# Nanobody mutations against a spore coat protein U/FanG domain

The target was a spore coat protein U/FanG domain-containing protein.

Target sequence: MVSAPPRRRRGWALALLACALAHASDGRAETVTQVLTVRAAITPGCWFGTSRTPLLSLGTIDFGTVPRLDKDVKTKSSVGAGTIVMTCTPGTQFRVDINDGSNTSGMLMWYSGRQLKHAASGNVLKYDLYRDSGYSQRWGTGGEGVQMTATGGPVELPVYAKLQSTTTQPTPGVYTDDLIVTVYY

Starting nanobody, numbered sequentially rather than by an antibody scheme: QVQLVETGGGLVQPGGSLRLSCTASGFTLEDFRMHWVRQAPGKGLEWLSSIDNFGVTTSYADSVKGRFTISRDNAKNTLYLQMNSLQPDDTAVYFCARRGGGNSEKRKIYWGQGTQVTVSS

Here is the predicted structure of the unmutated complex.
């Protein structure tokens, strides 16, 4: 015969609700209140990185200082600088897509590649991303994505980037593009 | 077979509005940036608008900026063009377009049959 103290618990629960409302309305002078929001978004199956960090920057792929663009410039990502690190539950089939970037305004419909933009002038440089060290397999979306089956450990997916040469010397400055990486599983 | 089918054209008075639809089949719309173009009588093709895979980035020709709005519903495999403040100069056949895919040269463009838009009093 164990009777719970239900009315005290119900009264305590109601008192807690009343106390919460009273705290919201409390006008005491030396009170400082801050809201800390703790949030986690768990995507079952896959996440970026080697740990379950909820916010991930993949970093920047940098072609470096290019004094002349009379030849194509090739580079490869590294971890923390553009390499996509995926961790998925073992056996998960996944595809990694990279969008066309943020600089698509004024692109000709037949151009399938990407553009870096010099913000001050609006001038652009053509570049693209590849899945392979031969710079032959474009990394895009759907059929142009990287598809794999997870083993459960981190997988490093390097990104191969090629900046296209120009016939006209580009305006000096910094040219950038922002990309969205999407994982389907 | 990649197919694009444009609908929603018709006759409208100046200042009127129309919404065009483009239904895709034979491919997944979400995998491609999509475009609207038009061809006025006796004129060449005019690019109007583009939208990225997810609808985050859009762009417009100056001739339609502020009047036309491109959008997409990837779940329905459908592209849209909302056209407001239509003028007689907007009279044309309107096409949705997709670039060629894959890793080869990408100069191929897929179009639909088009839908006629006529703006007249």
């Amino acid at each position: 015969m164990v009777s719970a103290p239900p009315r005290r618990r119900r009264g305590w629960a109601l008192a807690l609700l009343a106390c919460a409302l009273a705290h919201a309305s409390d006008g005491r002078a030396e009170t400082v209140t801050q809201v800390l929001t703790v949030r986690a978004a768990i995507t079952p199956g896959c996440w970026f990185g080697t740990s379950r960090t909820p916010l991930l920057s993949l970093g920047t792929i940098d072609f470096g200082t290019v004094p002349r663009l009379d030849k194509d410039v090739k580079t490869k990502s590294s971890v923390g600088a553009g390499t996509i690190v995926m961790t998925c539950t073992p056996g998960t089939q996944f595809r990694v897509d990279i969008n066309d970037g943020s600089n698509t305004s004024g692109m000709l419909m037949w151009y399938s590649g990407r553009q870096l933009k010099h913000a001050a002038s609006g001038n652009v440089l053509k570049y693209d991303l590849y899945r392979d060290s031969g710079y032959s397999q474009r990394w895009g979306t759907g059929g142009e994505g990287v598809q794999m089956t997870a083993t459960g450990g981190p997988v490093e997916l390097p990104v191969y980037a090629k900046l296209q040469s120009t016939t006209t010397q580009p305006t000096p400055g910094v040219y950038t593009d922002d990309l969205i990486v999407t994982v389907y599983y | 077979q990649v197919q694009l089918v444009e609908t929603g054209g018709g006759l409208v008075q100046p200042g009127g509005s129309l919404r065009l639809s483009c239904t895709a089949s034979g491919f997944t719309l979400e995998d491609f940036r999509m475009h609207w173009v038009r061809q006025a009588p006796g004129k060449g093709l005019e690019w109007l608008s583009s939208i990225d895979n997810f609808g985050v980035t859009t762009s417009y020709a100056d001739s339609v900026k502020g009047r036309f709005t491109i959008s997409r519903d990837n779940a329905k495999n459908t592209l849209y063009l909302q056209m407001n403040s239509l003028q007689p100069d907007d009279t044309a056949v309107y096409f949705c377009a997709r670039r060629g895919g894959g890793n080869s040269e990408k100069r191929k463009i897929y179009w639909g049959q088009g839908t006629q838009v006529t703006v007249s009093s």

All structures and effects on binding here were computed rather than measured, and reflect how a structure prediction model judged each interface.

## 1. G102K

G102K added a long, positive side chain in the binder's CDR3, where glycine had only grazed target E144. Binding-wise, the variant was predicted to be impaired. It could not be placed reliably on the target, so the cause was unclear, though the loop may have needed glycine's flexibility. The starting design remained the current lead.

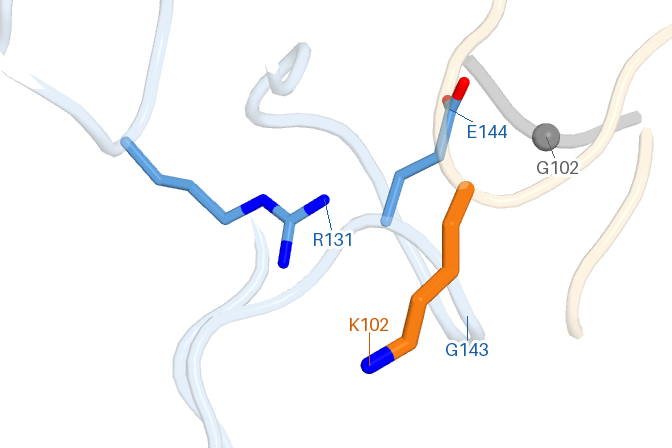
G102K near target R131, G143 and E144, with the old residue in gray, the new one in orange and target residues in blue. The close-ups each come from a single predicted structure, whose polar contacts are dashed; some don't hold up in repeat predictions, and the text doesn't count them.

## 2. N103T

N103T replaced a CDR3 asparagine that lay against target Q137 and hydrogen-bonded to the backbone of R138. Predicted affinity turned out lower, and the mutation was dropped. No dependable complex emerged, but the shorter, branched threonine may have been unable to keep that hydrogen bond.

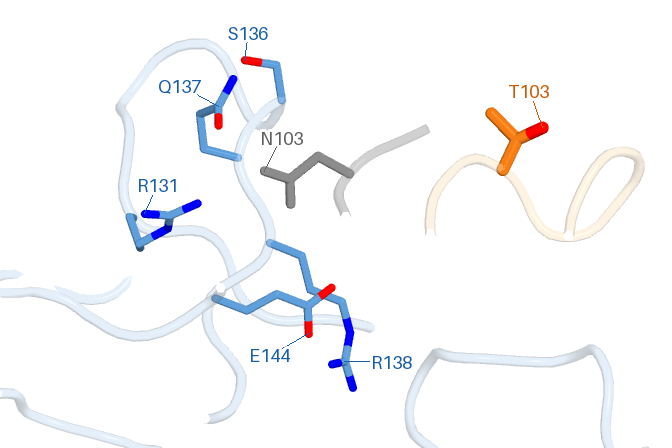
N103T overlaid on the earlier pose, near target Q137, R138 and E144.

## 3. G101K and N103S

This candidate paired G101K, at a CDR3 glycine that brushed target E144, with N103S, at the asparagine contacting target Q137 and R138. In modelled binding, the advantage went to the current lead. The variant's placement was uncertain, and the loss could not be assigned to either mutation.

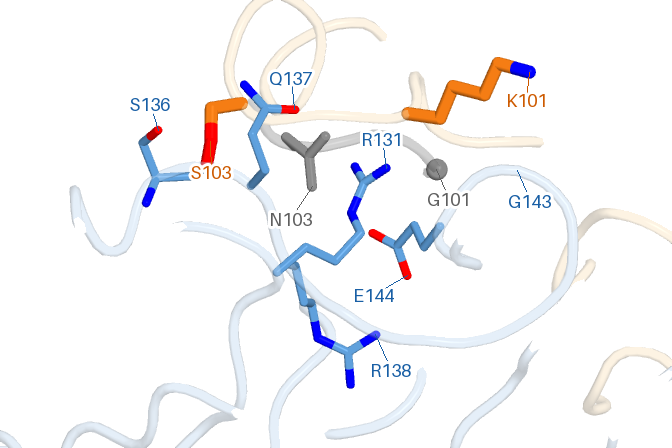
G101K and N103S near target Q137, R138 and E144.

## 4. D52S and N53R

In CDR2, D52S removed a negative charge and N53R added a positive one. The old residues had made marginal contact with target N99 and T141, respectively. Binding was predicted to suffer, so neither was kept. With no trustworthy pose, the charge shift and arginine's bulk were only possible explanations.

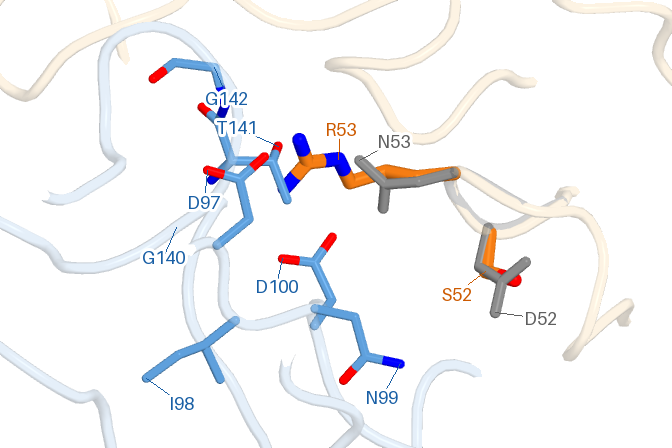
D52S and N53R overlaid on the earlier pose, near target D97, N99 and T141.

## 5. R33M and R107W

R33M in CDR1 and R107W in CDR3 made two arginines hydrophobic. Binder R33 had formed a salt bridge with target D100, rested against T104 and hydrogen-bonded to the Y111 backbone, while binder R107 had only skimmed target W110. Computed affinity came out lower, and the current lead stood. The new contacts were unresolved. Methionine cannot reproduce R33's polar interactions, which may have mattered, but the tryptophan could also have contributed.

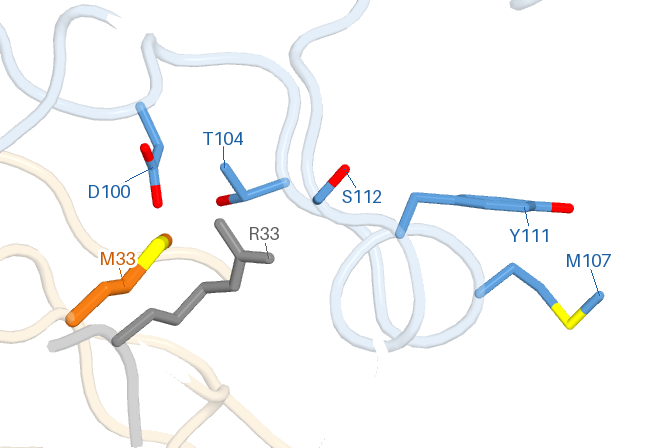
R33M near target D100, T104 and Y111.

## 6. F54V

F54V shrank a CDR2 residue whose ring had sat against target T182 and Y184. In predicted binding, the variant held a large advantage and became the current lead.

Valine kept only faint contact with those two residues, but hydrogen bonds appeared elsewhere: binder D52 to target N99, and binder S59 to target T104 and the S105 backbone. The ring may have been propping CDR2 away from the surface, a reminder that a residue in contact can still be a hindrance.

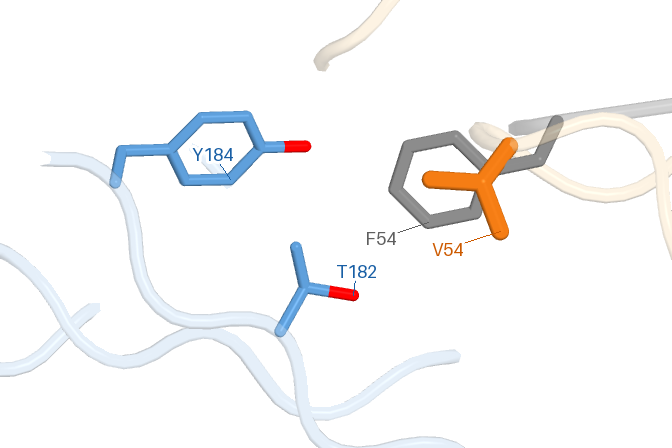
F54V beside target T182 and Y184.

## 7. D31S and R99L

D31S and R99L each removed a charge. In CDR1, D31 had formed a salt bridge with target R95, touched G142 and used its backbone to hydrogen-bond to T141. In CDR3, R99 had paired with target E144 and lain against W110 and S112. Each also sat near a like charge, target D97 and R138 respectively.

Modelled binding was severely impaired, and the pair was discarded. No reliable pose was found. Losing the salt bridges plausibly outweighed any relief from repulsion, although the two mutations' shares could not be separated.

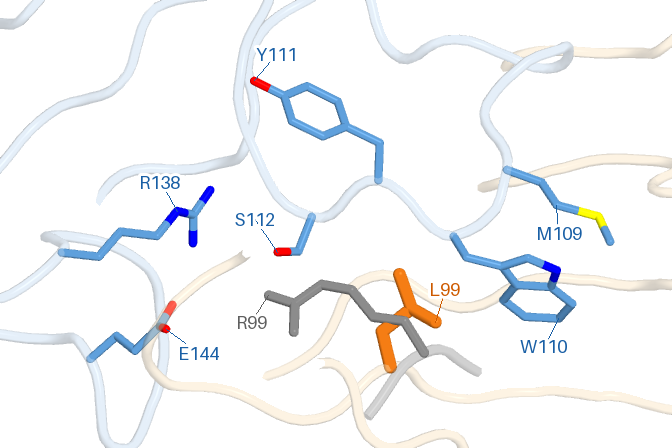
R99L near target W110, S112, R138 and E144.

## 8. R33L and N53I

R33L and N53I put aliphatic side chains where the binder's arginine had engaged target D100, T104 and Y111, and its asparagine had leaned on target T141. Predicted affinity fell far below that of the current lead. The complex could not be modelled with confidence, but one or both greasy residues probably suited these polar surroundings poorly.

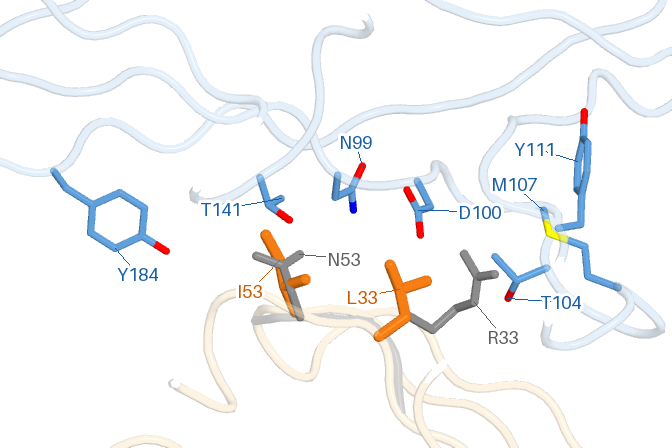
R33L and N53I overlaid on the earlier pose, near target D100, T104, Y111 and T141.

## 9. T57Q

T57Q lengthened a CDR2 residue that touched target S102. The predicted binding comparison was a tie, and the mutation was not carried forward.

Glutamine kept that contact, reached target I180, and hydrogen-bonded to N99 and the D178 backbone. Binder W47 met target S105 and binder R33 switched hydrogen-bond partners, while binder D52 and S59 lost their bonds to target N99 and T104. Gains and losses apparently cancelled.

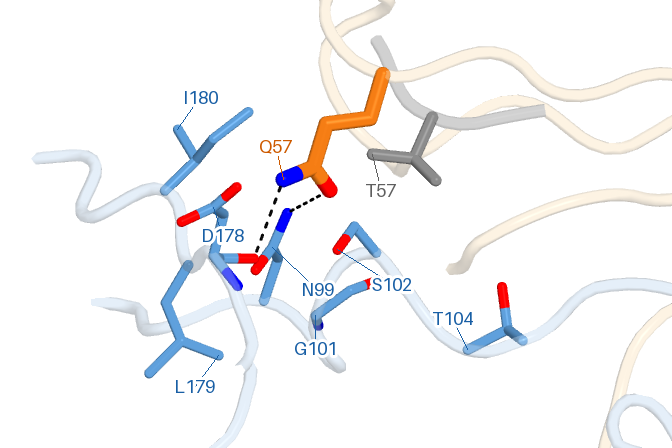
T57Q near target N99, S102, D178 and I180.

## 10. N53Q and S59L

N53Q extended the CDR2 residue beside target T141, and S59L replaced the serine that hydrogen-bonded to target T104 and the S105 backbone. Binding was predicted to be much weaker, leaving the current lead in place. There was no dependable structure to inspect. Leucine's lack of a hydroxyl offered one explanation, and crowding by the longer glutamine another.

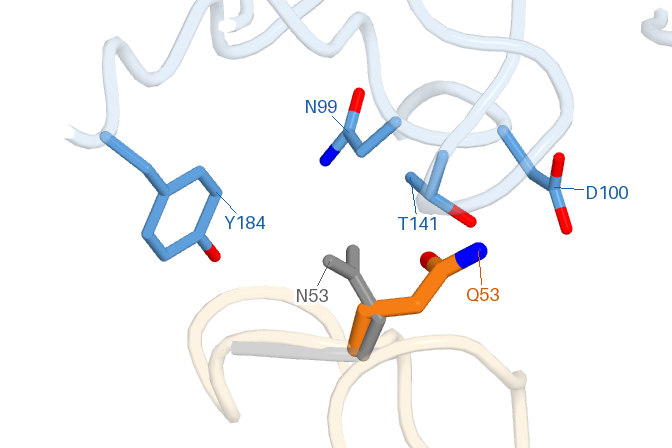
N53Q overlaid on the earlier pose, near target N99, D100, T141 and Y184.

## 11. D52T and T57H

D52T changed the CDR2 aspartate that hydrogen-bonded to target N99, while T57H put a ring where threonine had met target S102. Computed affinity turned out far lower, and neither mutation was retained. The binder's position was uncertain, so the lost carboxylate and the added bulk both remained suspects.

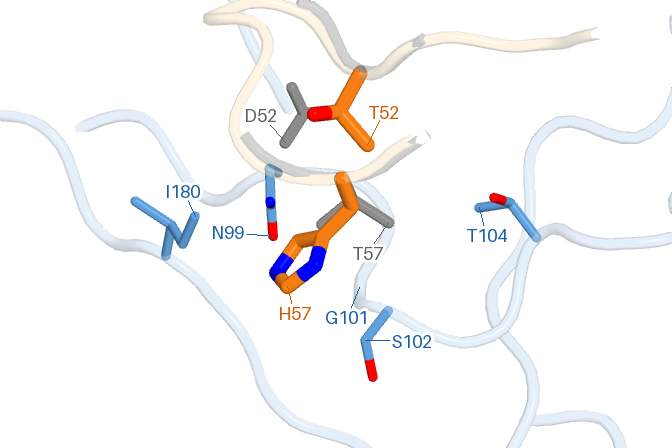
D52T and T57H overlaid on the earlier pose, near target N99, S102 and I180.

## 12. R33Q and R107G

R33Q substituted a neutral amide for the arginine contacting target D100, T104 and Y111. R107G removed a side chain that by now rested on target W110. Predicted binding favored the variant, which became the current lead with F54V retained.

Q33 gave up the salt bridge but touched and hydrogen-bonded to target T104, and G107 only grazed target S112. Binder L45, W47 and D31 gained packing against target W110, S105 and T141, respectively, while a few contacts disappeared, including binder D52's bond to target N99. Taken with the methionine and leucine candidates, this suggested that position 33 needed hydrogen bonding more than charge, although it was never mutated alone.

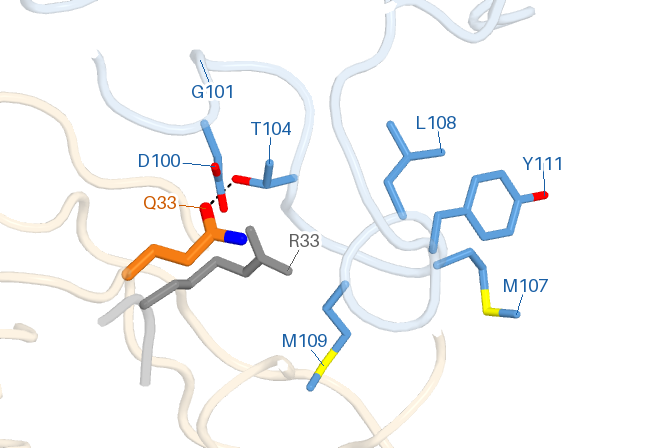
R33Q near target D100, G101, T104 and Y111.

## 13. K106Y

K106Y placed an aromatic ring at a CDR3 position that had scarcely reached target S112. Binding-wise, the prediction was essentially unchanged, so lysine stayed. Tyrosine lay against target S112 and K126 and hydrogen-bonded to the latter, but these extra contacts brought no evident benefit.

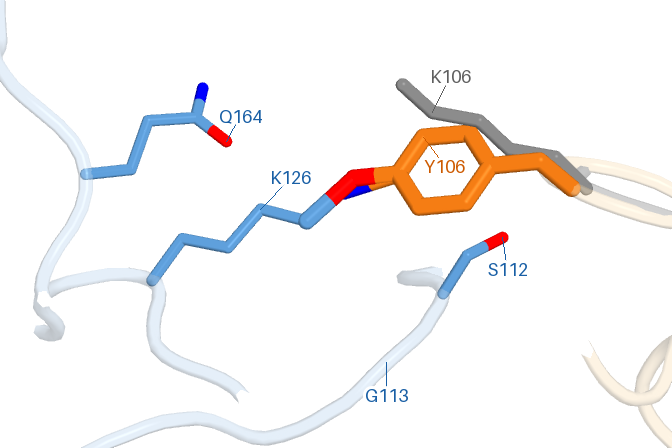
K106Y near target S112 and K126.

## 14. N103S

N103S came alone this time, at an asparagine that now only brushed target E144. Expected affinity came out about the same, and the current lead was kept. Serine made similarly slight contact. Position 103 may have become tolerant once it no longer engaged target Q137 and R138, so this result did not settle which mutation hurt candidate 3.

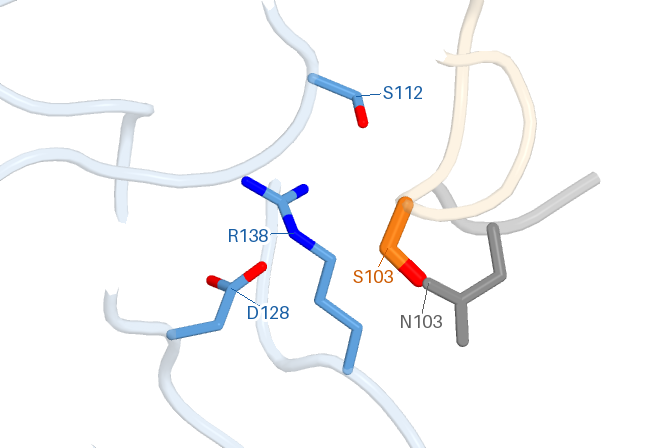
N103S near target S112, D128 and R138.

## 15. D52E and G101S

D52E lengthened the CDR2 acid now lying against target I180, and G101S replaced the CDR3 glycine that skimmed target E144. In computed binding, the advantage went to the variant, making it the current lead.

E52 stayed against target I180, and binder S101 had no consistent target contact. Elsewhere, binder Q33 gained a hydrogen bond to the backbone of target G101. Binder R99 gained a salt bridge with target D100, while also approaching the like-charged R138. The benefit therefore looked indirect, perhaps a resettling of the loops, and neither mutation could be credited alone.

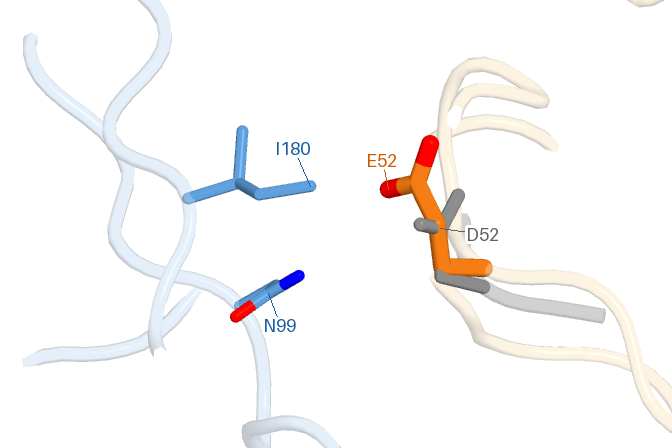
D52E beside target N99 and I180.

## 16. H35V and G107L

H35V shortened a CDR1 residue that pressed against target M109, and G107L added bulk where glycine had lightly touched target S112. Binding was predicted to be impaired, and both were dropped. The binder adopted a different pose, with V35 only grazing target M109 and W110, and L107 hardly reaching target Y111. Poorer packing around M109 or crowding in CDR3 could have driven the shift.

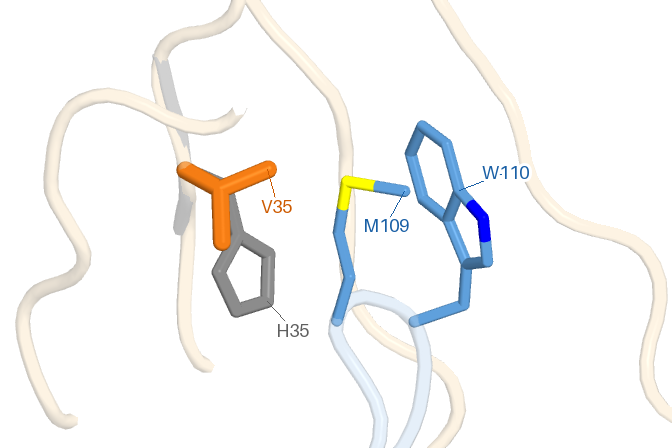
H35V near target M109 and W110, with the old binder overlaid on the new pose.

## The resulting design and what the target favored

Candidate 15 was the best overall, carrying R33Q, D52E, F54V, G101S and R107G. Its predicted binding was far better than the starting design's, and its interface was modelled with moderate confidence.

Final sequence: QVQLVETGGGLVQPGGSLRLSCTASGFTLEDFQMHWVRQAPGKGLEWLSSIENVGVTTSYADSVKGRFTISRDNAKNTLYLQMNSLQPDDTAVYFCARRGSGNSEKGKIYWGQGTQVTVSS

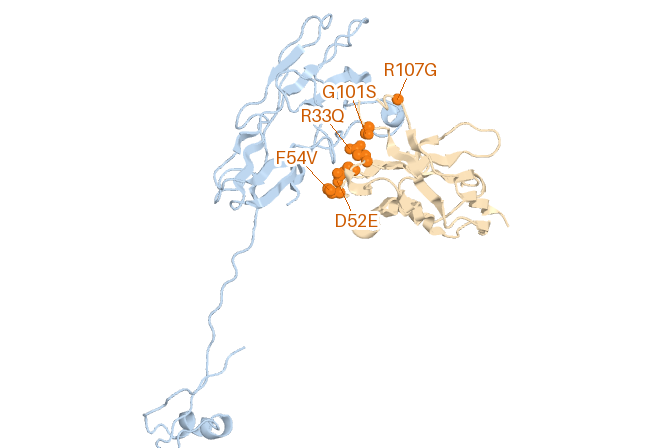
The final complex, with the target in pale blue, the binder in pale orange and side chains that differ from the start as orange spheres.

The predictions favored covering the target's helical M109 and W110 with mostly hydrophobic and aromatic side chains: binder H35, V37 and W47 on the methionine, and L45, I109 and W111 on the tryptophan. Elsewhere they favored complementary polar groups, with binder D31 pairing with target R95, binder R99 pairing with target D100, and binder E30 hydrogen-bonding to target Y184. Position 33 appeared to suit a hydrogen-bonding residue facing target T104. In CDR2, the best design had an acid at 52 and valine at 56 against target I180, and the clearest single preference was for valine over phenylalanine at 54.

The predictions argued against lysine at binder position 102, and against threonine at 103 while that site engaged the target. On the weaker evidence of paired mutations, they also disfavored hydrophobic residues at 33 or 59, removing the charges at 31, 52 or 99, and replacing N53 or H35. Extra contacts from Q57 or Y106 offered no predicted gain.